Researcher: The target is the ribosomal processing cysteine protease Prp from Bacillota: MIEIILYKRVAGNVGFCVSGHAGFEETGKDIVCASVSVLAINTVNAIKSFTDDRFSLQYDEDGKIDMMMKATLSPTSQVLLDTFELGMTSIYEEYGHDYINIKIEEV

The starting antibody Fv, with heavy (HC) and light (LC) chains each numbered sequentially, is: VH: EVQLVESGGGLVQPGGSLRLSCAASGFTFSDSYMSWVRQAPGKGLEWVSLILSGGTTFYADSVKGRFIISRDNSKNTLYLQMNSLRAEDTAVYYCARFILPYGFIVWGQGTTVTVSS VL: DIQLTQSPSFLSASVGDRVTITCRASQGILFNLAWYQQKPGKAPKLLIYGADMLRSGVPSRFSGSGSGTEFKLTISSLQPEDFATYYCQQGFFFGPFTFGQGTRLEIK

How does it sit?

Modeller: All structures and binding changes here are predicted, not measured. CDR-H2 hydrogen-bonds around target D30. CDR-H3 and CDR-L3 cover a hydrophobic helix face at target A34, V38 and I41, with CDR-L1 farther along. CDR-H3 and LC Y49 meet target Y59, while LC D52 and LC R55 form salt bridges with target K48 and E61, respectively. Each mutant is compared with the template, the best design so far.

Researcher: Does HC P101A impair binding?

Modeller: No, predicted binding is left intact. This CDR-H3 proline packs against target I41 and Y59. Alanine keeps only I41, while HC L100 shifts from target I41 to A34. The ring seems dispensable, but the template stays.

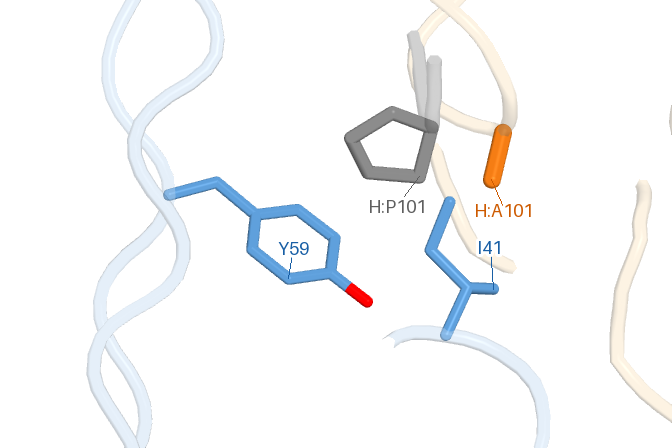
HC P101A beside target I41 and Y59, with the old side chain gray, the new one orange and target residues blue. Dashes in these pictures mark polar contacts in a single prediction; the text follows the consensus of the predictions, so the two can differ.

Researcher: How do HC Y33W, G54Y, T56R and Y102K look together?

Modeller: Very poor: predicted binding deteriorates sharply, and the pose is uncertain. In the template, HC Y33 and Y102 hydrogen-bond to the backbone of target A34 and Y59, respectively, and HC G54 and T56 to target D30. Bulkier residues may crowd that CDR-H2 turn, but no edit can be singled out.

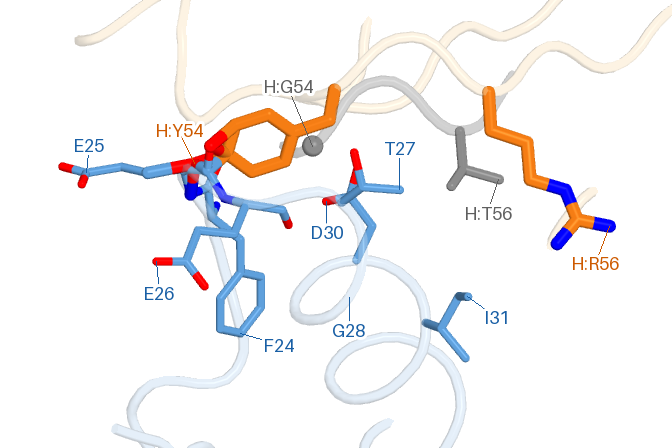
HC G54Y and T56R near target F24, T27, D30 and I31.

Researcher: True or false: LC N32S changes binding very little.

Modeller: True, as modelled. The CDR-L1 asparagine hydrogen-bonds to target N45, whereas the shorter serine makes no lasting contact. That bond appears expendable, though the template is unchanged.

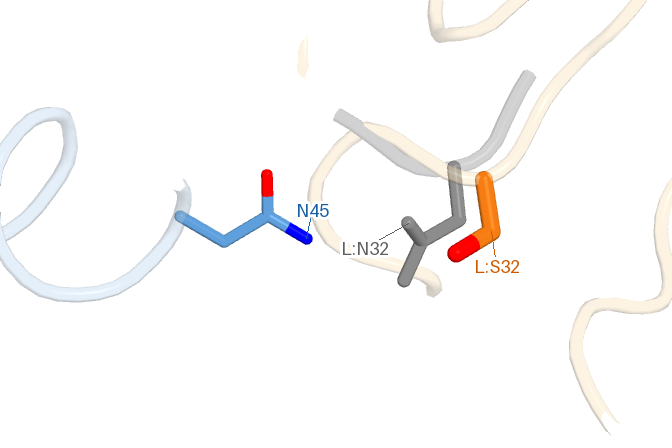
LC N32S beside target N45.

Researcher: Would HC P101M with LC F31H and F92W leave binding unaffected?

Modeller: Yes, essentially, in the prediction. Methionine keeps proline's packing and adds a backbone hydrogen bond to target Y59. Histidine gives up packing on target N45 but hydrogen-bonds to S49, and tryptophan loses target I41. Gains and losses may cancel, and none of the edits is kept.

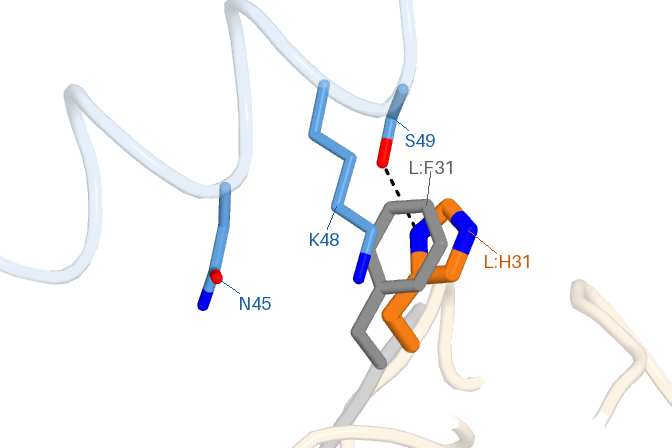
LC F31H beside target N45, K48 and S49.

Researcher: Would the LC F94H mutant be preferred over the template?

Modeller: No, neither is expected to bind better. The more polar ring loses phenylalanine's packing on target A34. New contacts of HC L100 with target S37 and LC F92 with target V38 may compensate.

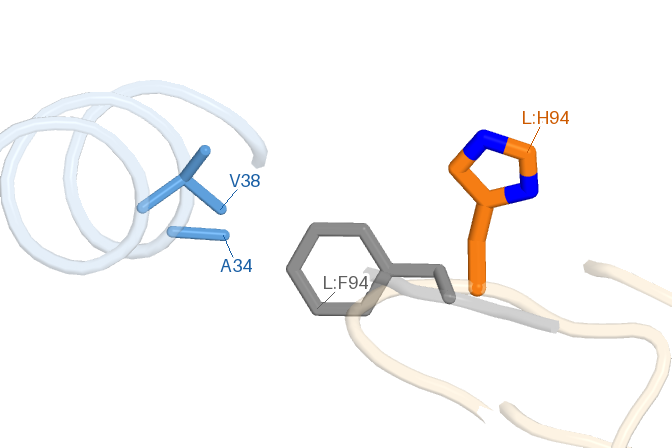
LC F94H near target A34 and V38.

Researcher: Does LC Y49N cost us any binding?

Modeller: Yes, the predicted loss is large. This framework tyrosine packs against target Y59, and the mutant cannot be placed reliably. A small amide probably cannot replace the broad surface of the ring.

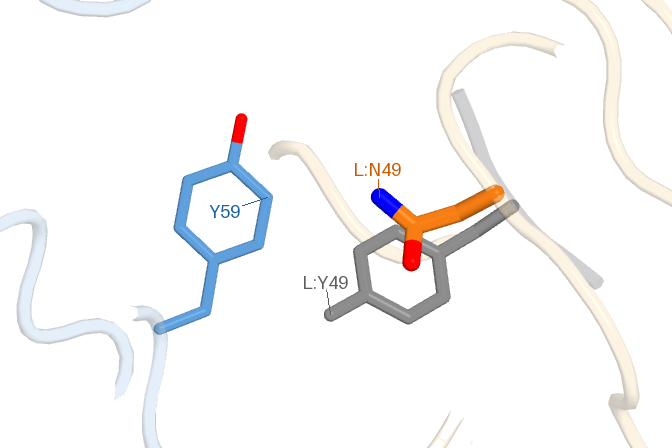
LC Y49N beside target Y59.

Researcher: Does HC L100I with LC Y49E and D52Y impair binding?

Modeller: Yes, predicted binding is impaired, with no dependable pose. The original residues pack on target I41, pack on Y59 and pair with K48, respectively. Losing the LC Y49 ring or the salt bridge could explain it, as could the altered branching in CDR-H3.

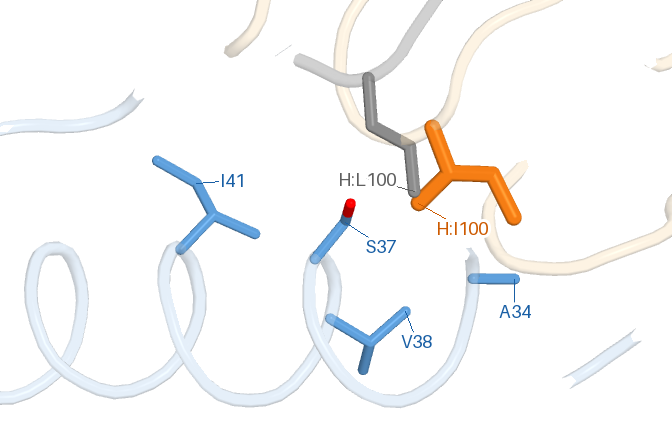
HC L100I near target A34, S37, V38 and I41.

Researcher: How does HC S53N look?

Modeller: Promising: predicted binding improves, and this becomes the template. Serine and asparagine both hydrogen-bond from CDR-H2 to the backbone of target F24, so the contacts leave the gain unexplained.

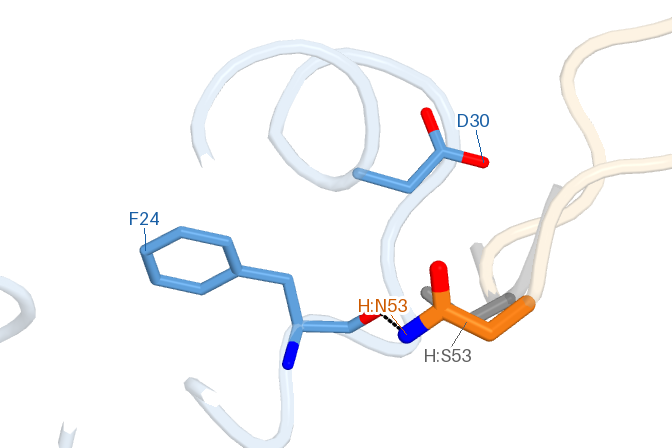
HC S53N near target F24 and D30.

Researcher: True or false: HC Y102L makes little difference.

Modeller: True, by the prediction. Tyrosine lies along target Y59, D60 and E61 and hydrogen-bonds to the Y59 backbone, while leucine keeps only the E61 packing. This CDR-H3 position seems not to need a ring, but the template stands.

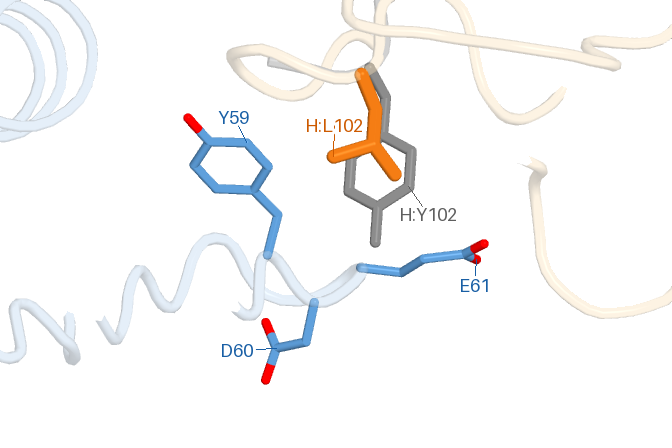
HC Y102L beside target Y59, D60 and E61.

Researcher: Would HC S30K and R97N with LC Y49M and F93Q leave binding unaffected?

Modeller: No, computed binding drops steeply, and the placement is doubtful. The original HC residues only graze target E25 and E61. The LC edits remove aromatic rings from target Y59 and from V38 and I41, which makes them likelier causes, though neither is isolated.

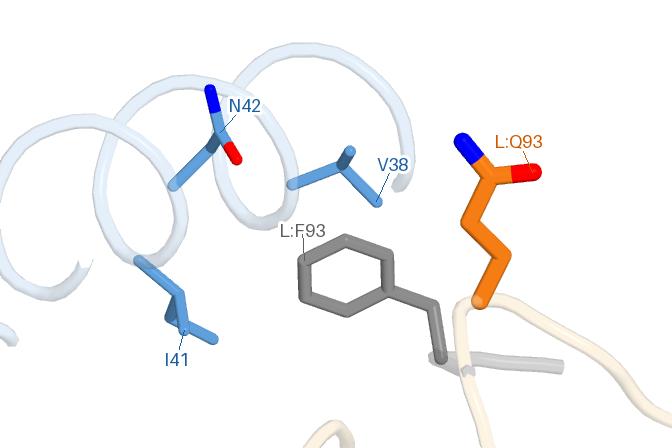
LC F93Q near target V38, I41 and N42, with the mutant laid onto the template's pose.

Researcher: Would HC I99V be preferred over the template?

Modeller: Yes, it is predicted to bind better and takes over as template. Valine still packs on target E61, and nearby HC R97 gains a hydrogen bond to the E61 backbone and a salt bridge with target D62. The smaller side chain may let CDR-H3 settle closer to this acidic loop.

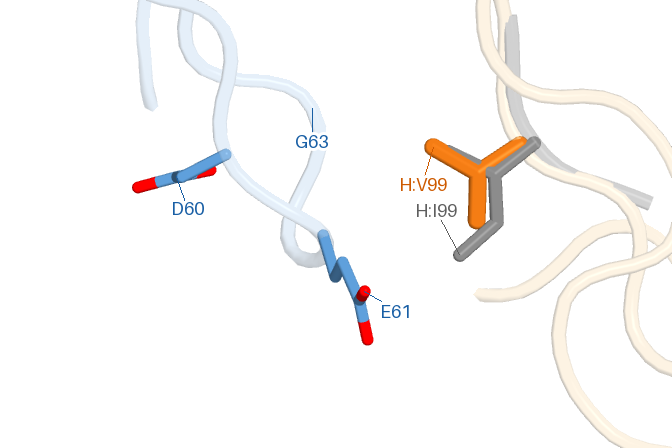
HC I99V near target D60, E61 and G63.

Researcher: Do HC P101A and Y102L with LC M53L and F92T cost us anything?

Modeller: No, predicted binding rises, and all are carried forward. In CDR-L2, leucine packs on target Y59, which methionine only brushed. HC A101 keeps proline's contacts, and HC L102 packs on target Y59 and E61 without tyrosine's hydrogen bond. LC position 92 has no stable contact before or after. Each HC edit was neutral alone on an earlier template, so LC L53 is a plausible but unproven contributor.

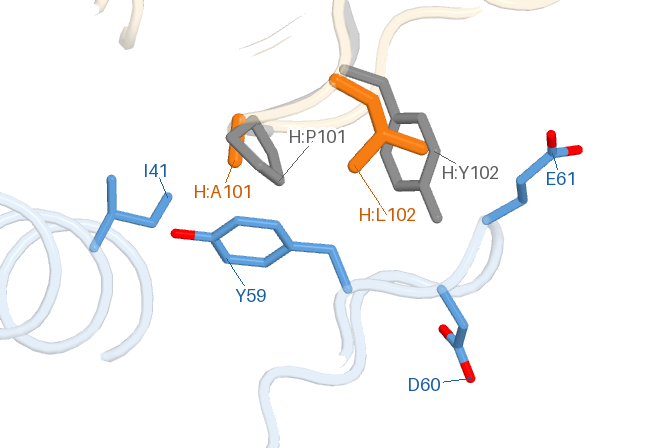
HC Y102L and P101A near target I41, Y59, D60 and E61.

Researcher: Does HC L102F impair binding?

Modeller: No, modelled binding holds. Phenylalanine adds target D60 to leucine's packing on Y59 and E61, to no evident benefit, so leucine stays.

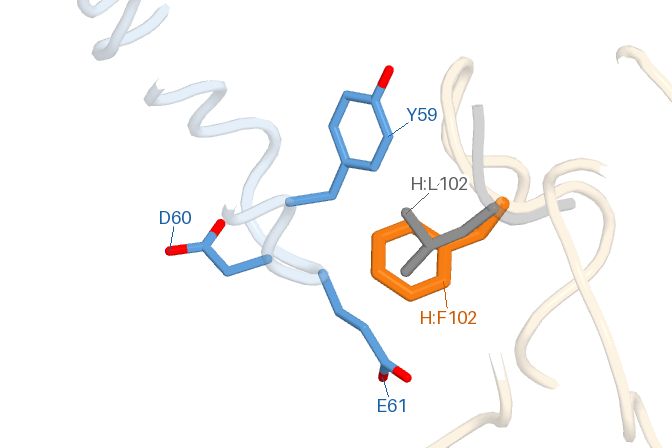
HC L102F beside target Y59, D60 and E61.

Researcher: How does HC A101G with LC L53I and F93W look?

Modeller: Poor; predicted binding is much weaker. Glycine only skims target I41 and Y59, and isoleucine loses the Y59 packing. Tryptophan still covers target V38 and I41. Thinner packing around Y59 or a looser CDR-H3 may be responsible, though the larger ring could also contribute.

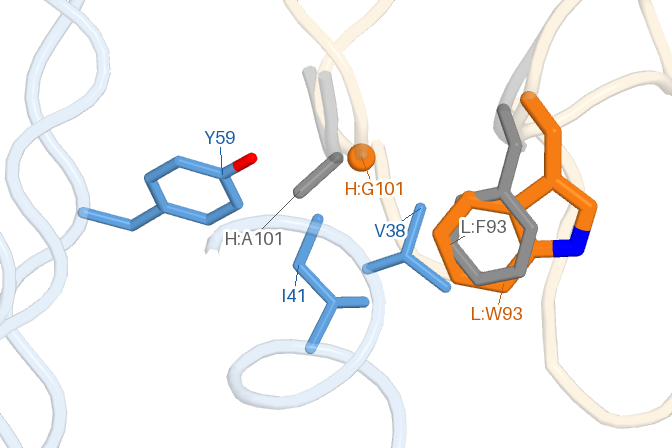
LC F93W and HC A101G near target V38, I41 and Y59.

Researcher: True or false: HC G55N and I105G with LC Y49F and F94V change binding very little.

Modeller: False; predicted binding deteriorates greatly. Asparagine keeps the backbone bond to target D30, and phenylalanine still packs on target Y59. But glycine loses target E61, valine loses A34 and V38, and LC F93 slips off target I41. Lost packing is a reasonable explanation, although the missing tyrosine hydroxyl may matter too.

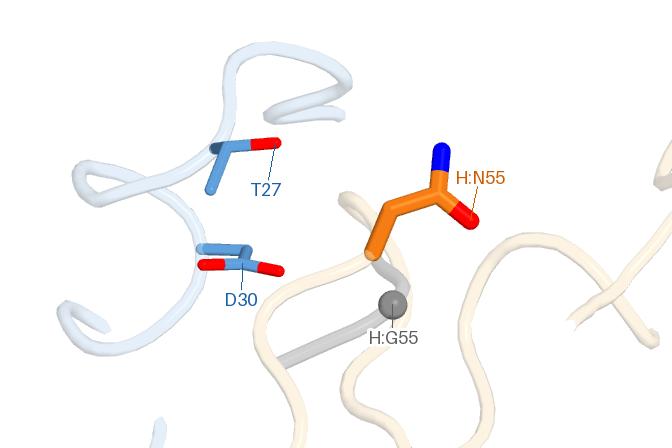
HC G55N near target T27 and D30.

Researcher: Would HC D31G, G54R and G55S with LC F31Y leave binding unaffected?

Modeller: No, a large drop is predicted. In CDR-H1, glycine loses the hydrogen bond and most packing with target H21. Arginine reaches target E25 but gives up the bonds to T27, serine keeps the backbone bond to D30, and tyrosine loses S49. The CDR-H2 turn may need glycine's backbone freedom, but these edits cannot be separated.

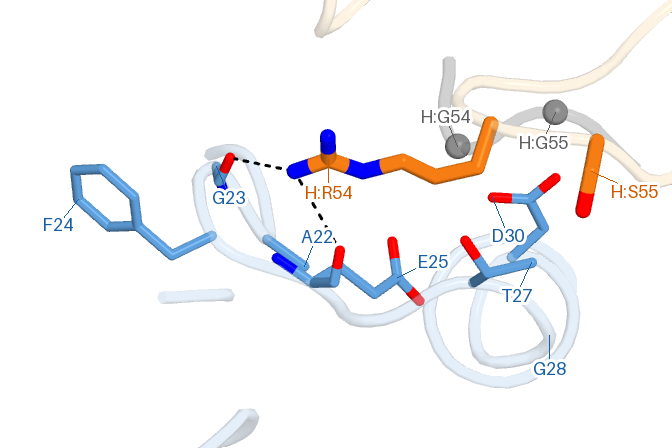
HC G54R and G55S near target F24, E25, T27 and D30.

Researcher: Would HC L100M and L102N with LC L30G be preferred over the template?

Modeller: Yes, this mutant is expected to bind better and becomes the template. HC L100 only skimmed the helix, whereas flexible methionine packs across target A34, S37, V38 and I41. Asparagine trades packing for a hydrogen bond to the target Y59 backbone. Glycine drops a faint contact with target S49, and HC R97 loses its salt bridge with target D62. Fuller coverage of the helix may drive the gain, though no edit is isolated.

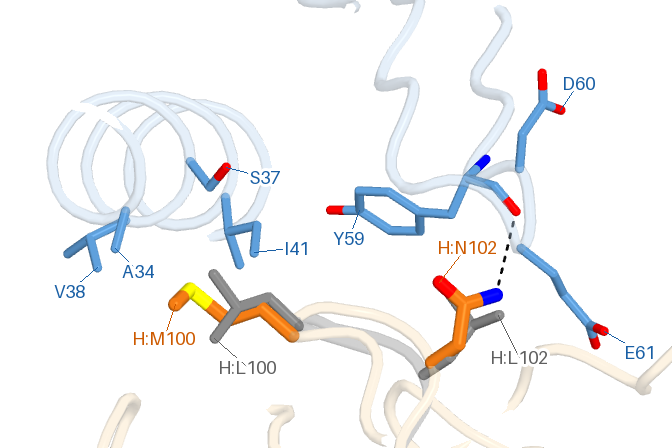
HC L100M and L102N near target A34, S37, V38, I41, Y59 and E61.

Researcher: Does HC V99T cost us any binding?

Modeller: Yes, predicted binding falls. Valine lightly touches target D60, E61 and G63, and threonine only E61. Next door, HC M100 loses its packing on target A34, V38 and I41. Swapping a methyl for a hydroxyl may shift the loop, so valine stays.

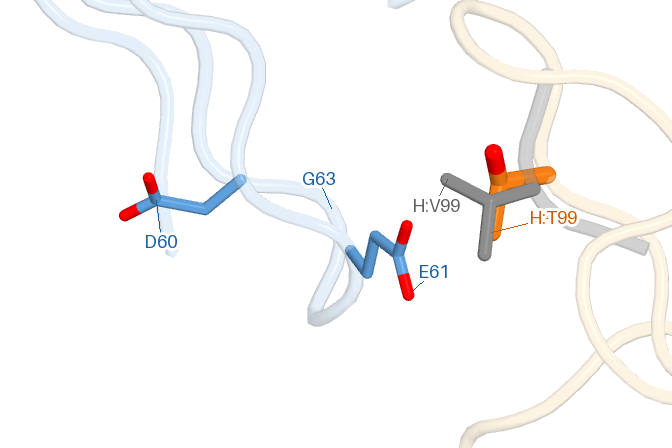
HC V99T near target D60, E61 and G63.

Researcher: Which design is best overall?

Modeller: The one carrying HC S53N, I99V, L100M, P101A and Y102N with LC L30G, M53L and F92T. It is predicted to bind far better than the start, with a confidently modelled interface. Its sequence is: VH: EVQLVESGGGLVQPGGSLRLSCAASGFTFSDSYMSWVRQAPGKGLEWVSLILNGGTTFYADSVKGRFIISRDNSKNTLYLQMNSLRAEDTAVYYCARFVMANGFIVWGQGTTVTVSS VL: DIQLTQSPSFLSASVGDRVTITCRASQGIGFNLAWYQQKPGKAPKLLIYGADLLRSGVPSRFSGSGSGTEFKLTISSLQPEDFATYYCQQGTFFGPFTFGQGTRLEIK

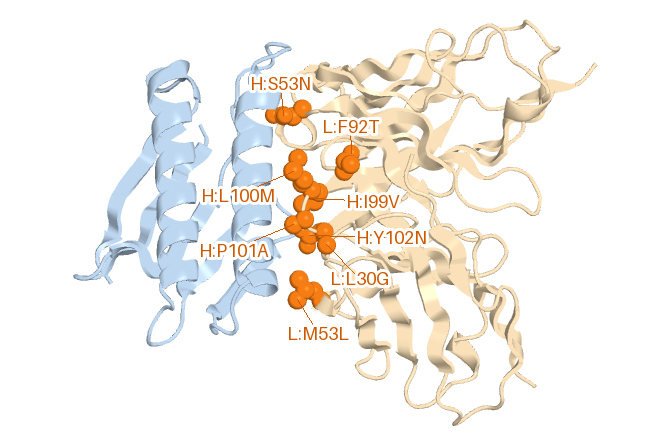
The whole final complex, with the target pale blue, the binder pale orange and side chains that differ from the start as orange spheres.

Researcher: What does this target want from a binder?

Modeller: The predictions favor hydrophobic cover for the helix face at target A34, V38 and I41, supplied by HC M100 and A101 and LC F93 and F94. Target Y59 is best served by LC Y49, with LC L53 alongside. Near the acidic loop, small nonpolar valine is favored at HC 99, while HC 102 accepts varied side chains, including an asparagine that bonds to the target backbone.

Around target D30, they favor asparagine at HC 53, and the best design keeps HC G54, G55 and T56 for hydrogen bonding. It also retains HC D31 against target H21, HC I105 against target E61, and the salt bridges from LC D52 and R55 to target K48 and E61.

The predictions argue against threonine at HC 99 and against replacing LC Y49, since every mutant doing so fares worse, though only asparagine is tested alone. More tentatively, because the evidence comes from combined edits, they disfavor bulk in the CDR-H2 glycine turn and glycine at HC 101 or 105.